# Designing a minibinder for a mycobacterial head-tail adaptor protein

A tyrosine on a β-strand, with a phenylalanine nearby, gives this site on the head-tail adaptor protein of Mycobacterium avium complex its aromatic character. The binder is a 63-residue miniprotein that meets it with an N-terminal loop and two helices. All structures and binding effects here are model predictions, and experiments might show otherwise.

Target sequence: MPQNPGALAITFNPPGDFVVDKYHTVPASEGASPFTQVGCTKQPISVRDKIDNTAYSEATHKIYTPYNTNTAQISAEWTAVYNGISYRVMGIEITPDDWGRIDFCRFICKQQEG

Starting binder: SLNPWDQYKGPEEFEEVFERMIEFVRRDNLDEAMIEEARREFREQFREFLEYQERRRRRRLAN

Backbone model:
Amino acid sequence: MPQNPGALAITFNPPGDFVVDKYHTVPASEGASPFTQVGCTKQPISVRDKIDNTAYSEATHKIYTPYNTNTAQISAEWTAVYNGISYRVMGIEITPDDWGRIDFCRFICKQQEG
Amino acid sequence: SLNPWDQYKGPEEFEEVFERMIEFVRRDNLDEAMIEEARREFREQFREFLEYQERRRRRRLAN
Repeated sequence: MPQNPGALAITFNPPGDFVVDKYHTVPASEGASPFTQVGCTKQPISVRDKIDNTAYSEATHKIYTPYNTNTAQISAEWTAVYNGISYRVMGIEITPDDWGRIDFCRFICKQQEG
Repeated sequence: SLNPWDQYKGPEEFEEVFERMIEFVRRDNLDEAMIEEARREFREQFREFLEYQERRRRRRLAN
């Protein structure tokens, strides 16, 4: 069985200094490392999201994830790879539940051409 | 292990977290077709999780 949990898993890659050598992927920076997250869903960006925030005028999708030590690291300019398609994170919106607990992240993303 | 399923204690936890996520997504969206797609994605992932746990159980017993 494959080690990847399936095509629906999302791989998040930190920006910038990530280097791929000819034999394996090697992070160029010693900071955050790529990781794979399951239990996510991807939605198209809504008209309301774009009307109220000009920073999102070019956004295409929202990606929802669980909130955990891995997804808490994600910031703008990270890349999400879902089903072979890359999305650049533009914004992060974290909303506490009714008891003040943070359960989920919402990432506003722009689909990239690869 | 780098397997992303290891972040959940078991399939019951994964199911509970997913149901809360669906309610969160529903509050953000009015499109029920997208909610149904998210439910389909969940069912596929839940099956994969159960298969992963069975493989992990067999591997622990073999060691």

At the start, binder helix 1 lays M21, F24 and V25 against that tyrosine, target Y64, while binder V17, M21 and F24 touch the phenylalanine, target F104. Salt bridges flank this patch, from binder R20 to target D103 and from binder D28 to target R106. Helix 2 runs past target L8, and the binder's N-terminal loop covers target P5 and V38.

Each design edits the reference, meaning the best binder so far, and is compared with it. All edits are to the binder.

## Around target L8 and G39

With E48M, the binder is expected to bind about as tightly as the starting design. The glutamate, on helix 2, only grazes target P5 and G6. Methionine reaches target L8, a reasonable nonpolar partner, but binder E41 loses its own contact with that leucine. One contact may simply substitute for another, and the edit is not kept.

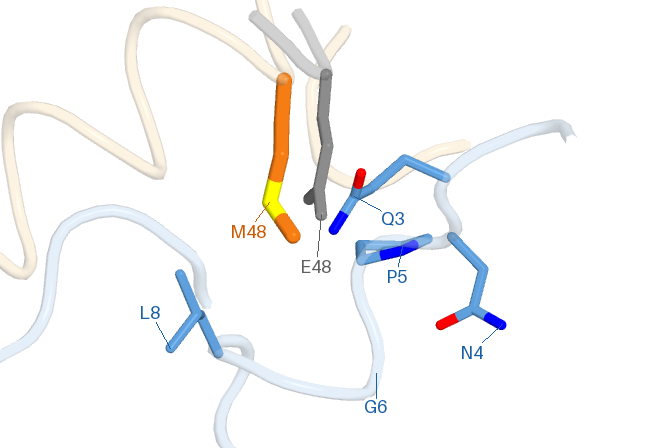
E48M, with the old side chain in gray, the new one in orange and target Q3, N4, P5, G6 and L8 in blue. Here and below, any dashes link polar atoms that lie close in one sampled model; the text counts only contacts that most of the models share.

Judged against the reference, V17H+M34N improves predicted binding. On helix 1, valine 17 touches only target F104. Histidine keeps that contact, extends to target P66 and G39, and hydrogen-bonds to the G39 backbone. Glycine has no side chain to shield its backbone, so a polar ring that both packs and bonds plausibly suits this spot. On helix 2, asparagine 34 stays against target P44, as methionine does, and gains a backbone hydrogen bond to target Q43. Either edit could be responsible, and both enter the reference.

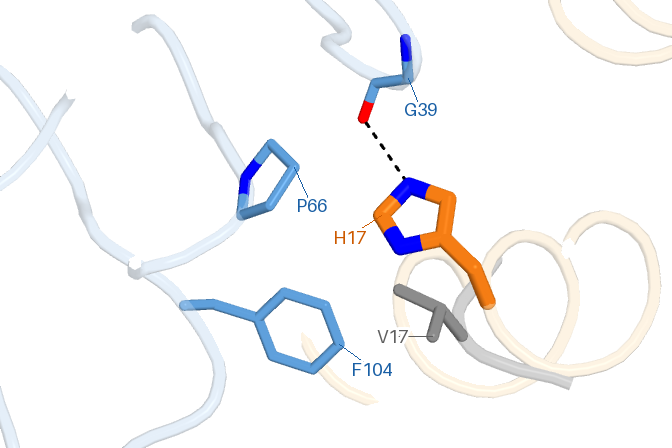
V17H beside target G39, P66 and F104.

For predicted binding, P4L+Q45S is detrimental. In the N-terminal loop, leucine touches the same target residues as proline, T36 and V38. On helix 2, glutamine 45 lies against target L8 and hydrogen-bonds to the backbone of target G39. Serine keeps the L8 contact but bonds to the backbone of target N4 instead, and binder E41 loses its hydrogen bond to target T41. The shorter reach at 45 may be the cost, though this pair cannot separate the edits. Neither is kept.

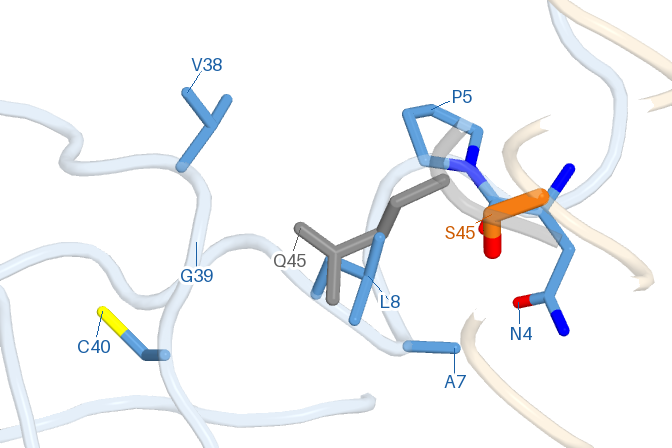
Q45S among target N4, P5, A7, L8, V38, G39 and C40.

One would expect the R20E+E41H variant to bind far more weakly than the reference. In the reference, binder R20 forms a salt bridge with target D103 and rests on F104, while binder E41 touches target L8 and hydrogen-bonds to T41 and Y82. The variant cannot be placed reliably, so its contacts are unknown. Glutamate at 20 would face a like charge, and histidine at 41 may be unable to reproduce the carboxylate's bonds. Both explanations are inferences, and the pair is dropped.

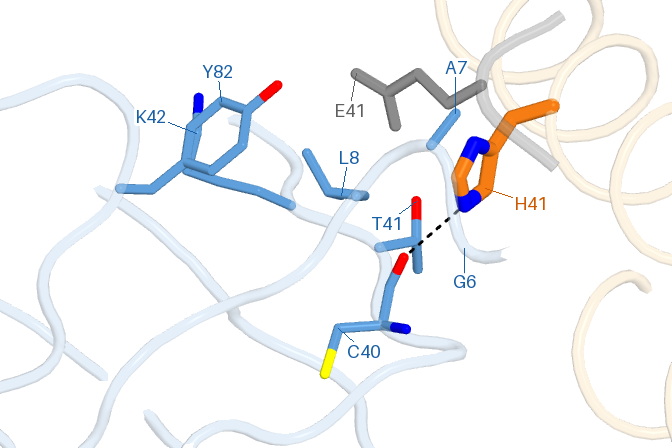
E41H with target G6, A7, L8, C40, T41, K42 and Y82.

After Q45N, the binder is predicted to hold the target far more loosely than the reference does. Asparagine offers the same amide on a side chain one carbon shorter. It touches target A7 and L8 but makes no bond to the G39 backbone, and binder H17 loses its hold on G39 too. Length at 45 seems to affect how both helices sit, so glutamine stays.

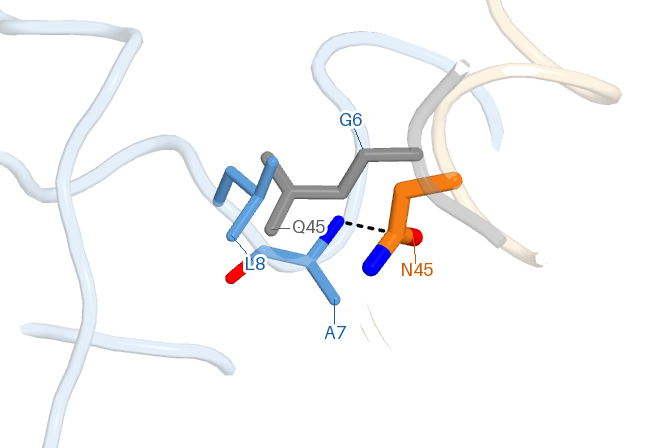
Q45N near target G6, A7 and L8, with the old binder superimposed on the new pose.

Predicted affinity following H17Y+Q45M is essentially unchanged. Tyrosine 17 reproduces the histidine's contacts with target G39, P66 and F104, including the hydrogen bond. Methionine 45 cannot make glutamine's bond, but it is similar in length and touches both target L8 and G39. Unless the edits offset each other, this suggests that spanning the gap matters more at 45 than the amide does. The reference stands.

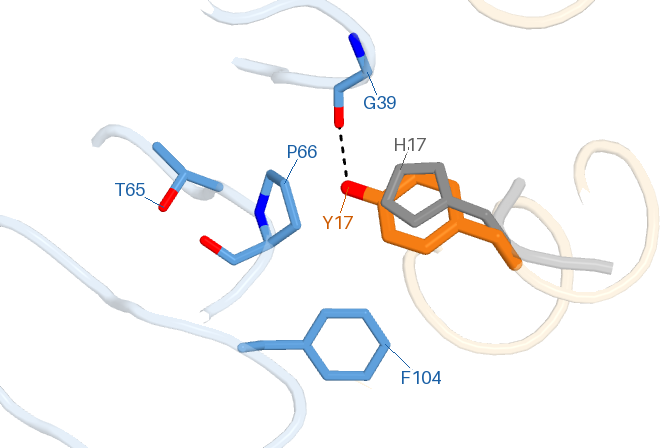
H17Y beside target G39, T65, P66 and F104.

With W5Y, the binder is expected to bind about as tightly as the reference. Either ring, projecting from the N-terminal loop, rests on target V38. A valine presents little surface, which the smaller aromatic apparently covers well enough. Tryptophan is retained.

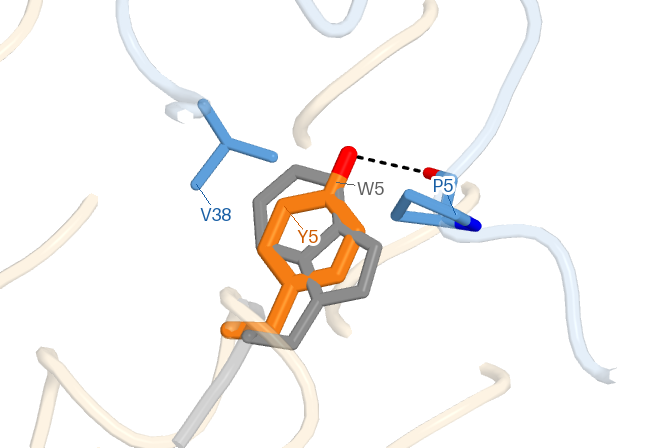
W5Y next to target P5 and V38.

Judged against the reference, Q45S alone greatly diminishes predicted binding. Serine still touches target L8, but trades the bond to the G39 backbone for bonds to the backbone of target A7 and L8. As with asparagine, binder H17 comes away from G39. A short side chain can evidently find new partners without making up for the lost reach. Serine could therefore account for the decline with P4L+Q45S, although the contacts do not clearly explain why that pair suffers less. The edit is discarded.

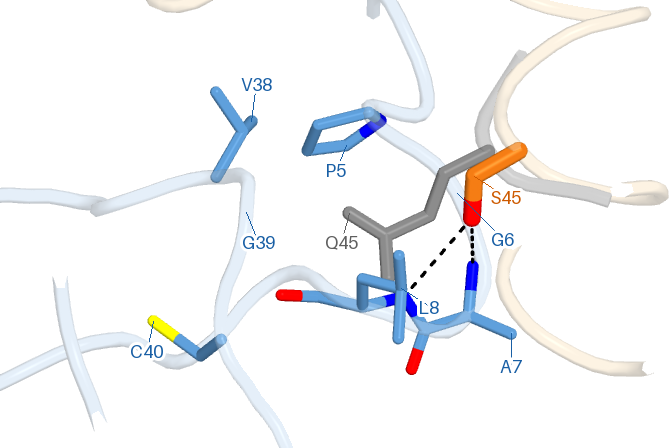
Q45S among target P5, G6, A7, L8, V38, G39 and C40.

## The face around target Y64 and F104

For predicted binding, H17Y+D28L is strongly detrimental. Tyrosine again keeps the contacts of histidine 17. Aspartate 28, at the end of helix 1, forms a salt bridge with target R106 and hydrogen bonds with Y64 and K62, the latter involving backbone. Leucine merely leans on R106. Since H17Y is tolerated alongside Q45M, suspicion falls on D28L, which puts a hydrocarbon in basic surroundings, but it is not tested alone. Neither edit is kept.

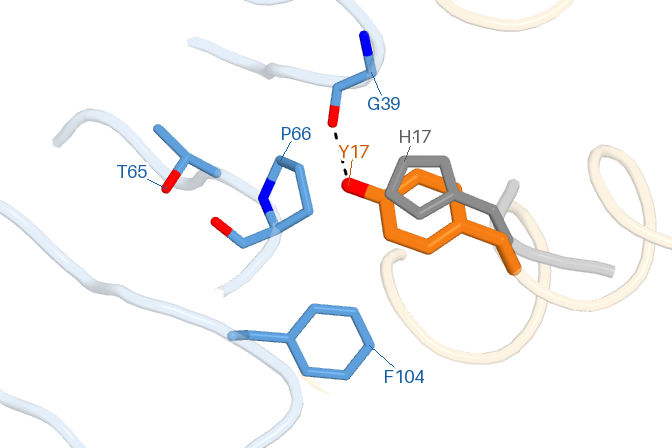
H17Y with target G39, T65, P66 and F104.

One would expect the V25L variant to bind more tightly than the reference. Valine, on helix 1, touches target Q43 and Y64; leucine keeps Y64 and reaches T41 in place of Q43. The longer side chain probably fills this space better, and leucine also generally favors a helix. Farther off, binder P4 and W5 settle onto target P5, with W5 bonding to its backbone. Binder N29 loses its hydrogen bonds to target K62 and Y64, so these appear dispensable. V25L joins the reference.

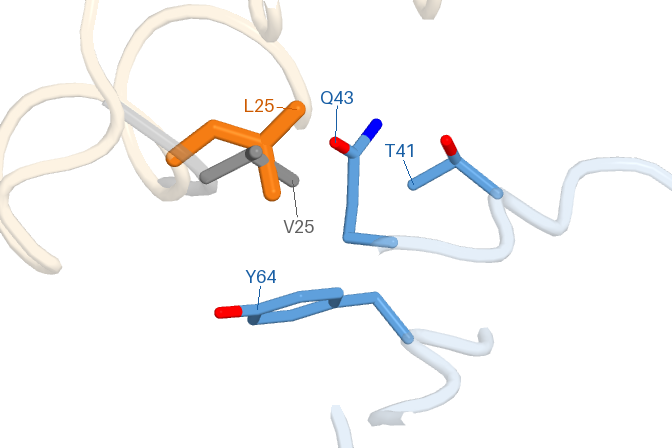
V25L beside target T41, Q43 and Y64.

After F18A+L30V+F46E+E48V, the binder is predicted to hold the target more tightly than the reference does. Positions 18, on helix 1, and 46, on helix 2, make no lasting target contact before or after. Valine 30, in the connecting loop, touches target Q43 as leucine does. Position 48 goes from resting on target G6 to skimming N4, P5 and G6.

These local contacts do not explain the gain. Elsewhere, binder D28 acquires a salt bridge with target K62, binder F14 meets target G39, and binder F42 meets target C40. Removing two bulky phenylalanines may let the helices settle differently, but no single edit can be credited. All four are carried forward.

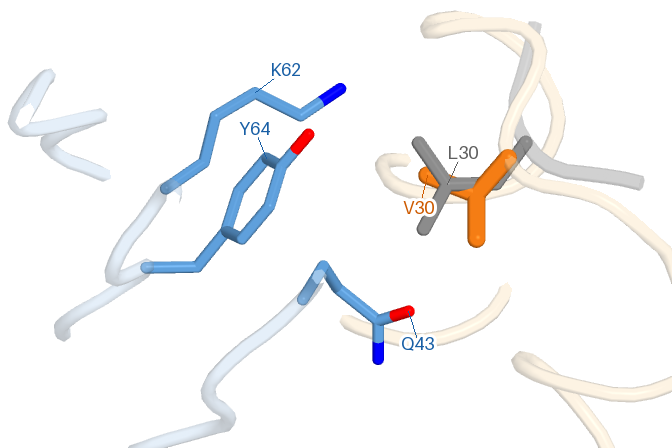
L30V near target Q43, K62 and Y64.

Predicted affinity following R20K+M21Y is far lower. Lysine preserves the positive charge facing target D103, though without arginine's broad, flat end. Binder M21 lies at the center of the helix 1 face, among target T41, Y64, T65 and F104, where a rigid ring may not fit as a flexible methionine does. No trustworthy pose emerges to show which change matters, and both are dropped.

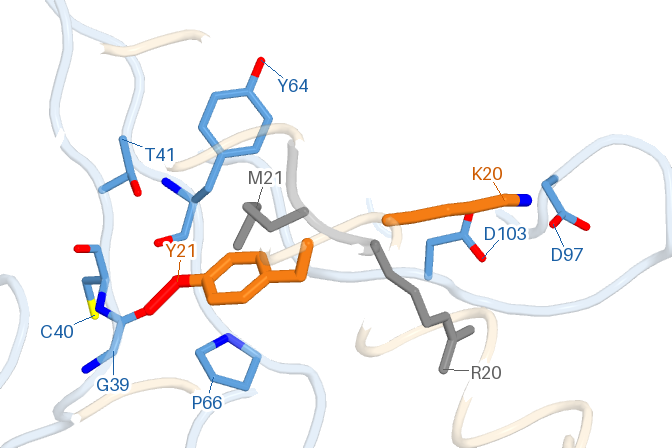
R20K+M21Y with target G39, C40, T41, Y64, P66, D97 and D103.

With R20L+D28P, the binder is expected to bind less tightly than the reference. Leucine 20 keeps the contact with target F104 but forfeits the salt bridge to D103. Proline 28 makes no stable contact, giving up the aspartate's links to target K62, Y64 and R106, and it may also distort the end of the helix. Losing charge pairs on both flanks is a plausible cause, though the contacts do not explain why the penalty is smaller than with H17Y+D28L. The reference stands.

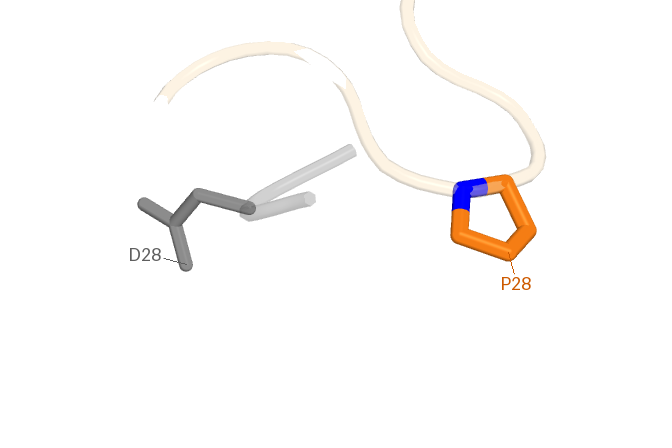
D28P, with the old binder superimposed on the new pose and no target residue near enough to draw.

Judged against the reference, M21Y+R59A greatly diminishes predicted binding. Once more, no dependable pose is found. Binder R59, far along helix 2, has no lasting target contact to lose, whereas M21 is in the middle of the interface. Tyrosine 21 is common to this design and R20K+M21Y, making crowding there the simplest inference, although M21Y is never tested alone. Neither edit is kept.

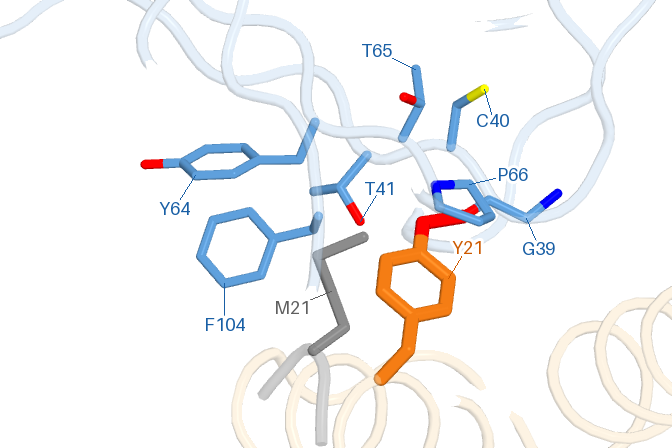
M21Y among target G39, C40, T41, Y64, T65, P66 and F104.

## Helix 2 and the target's N-terminal loop

For predicted binding, R55E is neutral. The arginine only brushes target Q3 and N4, and glutamate makes no lasting contact. With no salt bridge at stake, reversing the charge at this edge seems to matter little. Arginine stays.

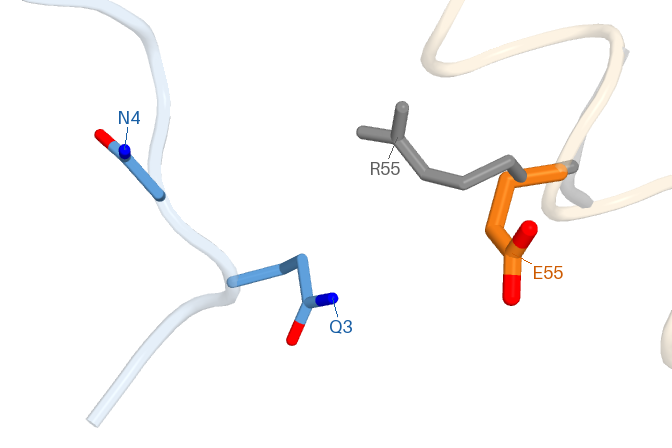
R55E near target Q3 and N4.

One would expect the E41P variant to bind far more weakly than the reference. Glutamate rests on target L8 and hydrogen-bonds to T41; proline loses the bond and only grazes G6 and L8. Binder P4 and W5 also lose hold of target P5. Proline lacks the backbone NH that a helix relies on, so distortion of helix 2 may matter as much as the missing carboxylate. The edit is discarded.

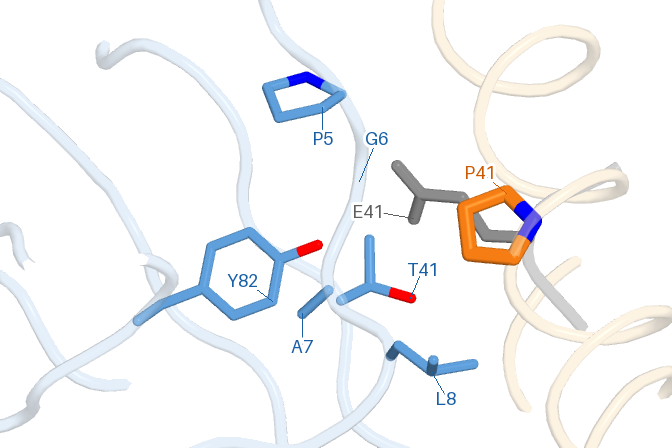
E41P with target P5, G6, A7, L8, T41 and Y82.

## What the target wants from a binder

The best design carries V17H+F18A+V25L+L30V+M34N+F46E+E48V. It is predicted to bind far better than the starting design, and its modelled interface is confident.

Final binder: SLNPWDQYKGPEEFEEHAERMIEFLRRDNVDEANIEEARREFREQERVFLEYQERRRRRRLAN

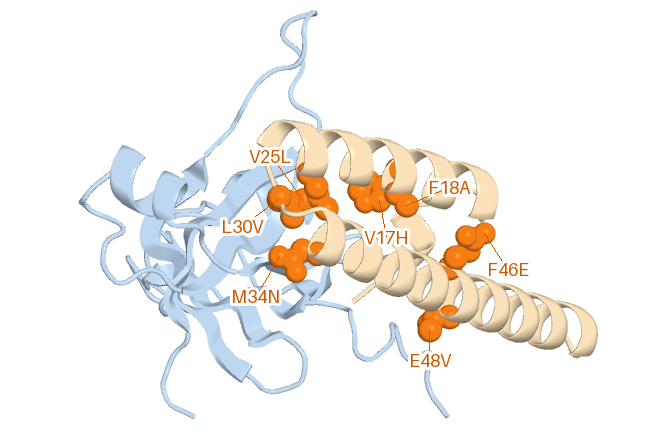
The final complex, with the target in pale blue, the binder in pale orange and the side chains that differ from the start as orange spheres.

The predictions favor a nonpolar center on binder helix 1, with flexible M21, aromatic F24 and leucine rather than valine at 25 covering the patch formed by target T41, Y64 and F104. They also favor complementary charges on its flanks: binder R20 facing target D103, and binder D28 facing target K62 and R106. The evidence at 20, 21 and 28 comes from combined edits.

Around target G39, the favored arrangement has a hydrogen-bonding ring at binder 17, histidine or apparently tyrosine, and a long side chain at binder 45, glutamine or apparently methionine, spanning target L8 and G39. Binder E41 supports this by touching target L8 and bonding to T41. Either tested aromatic serves at binder 5, while binder 48 and 55 tolerate the changes tried.

The predictions argue against shortening binder 45, placing proline at 41 and, less directly, putting a bulky ring at 21 or removing the charges at 20 and 28.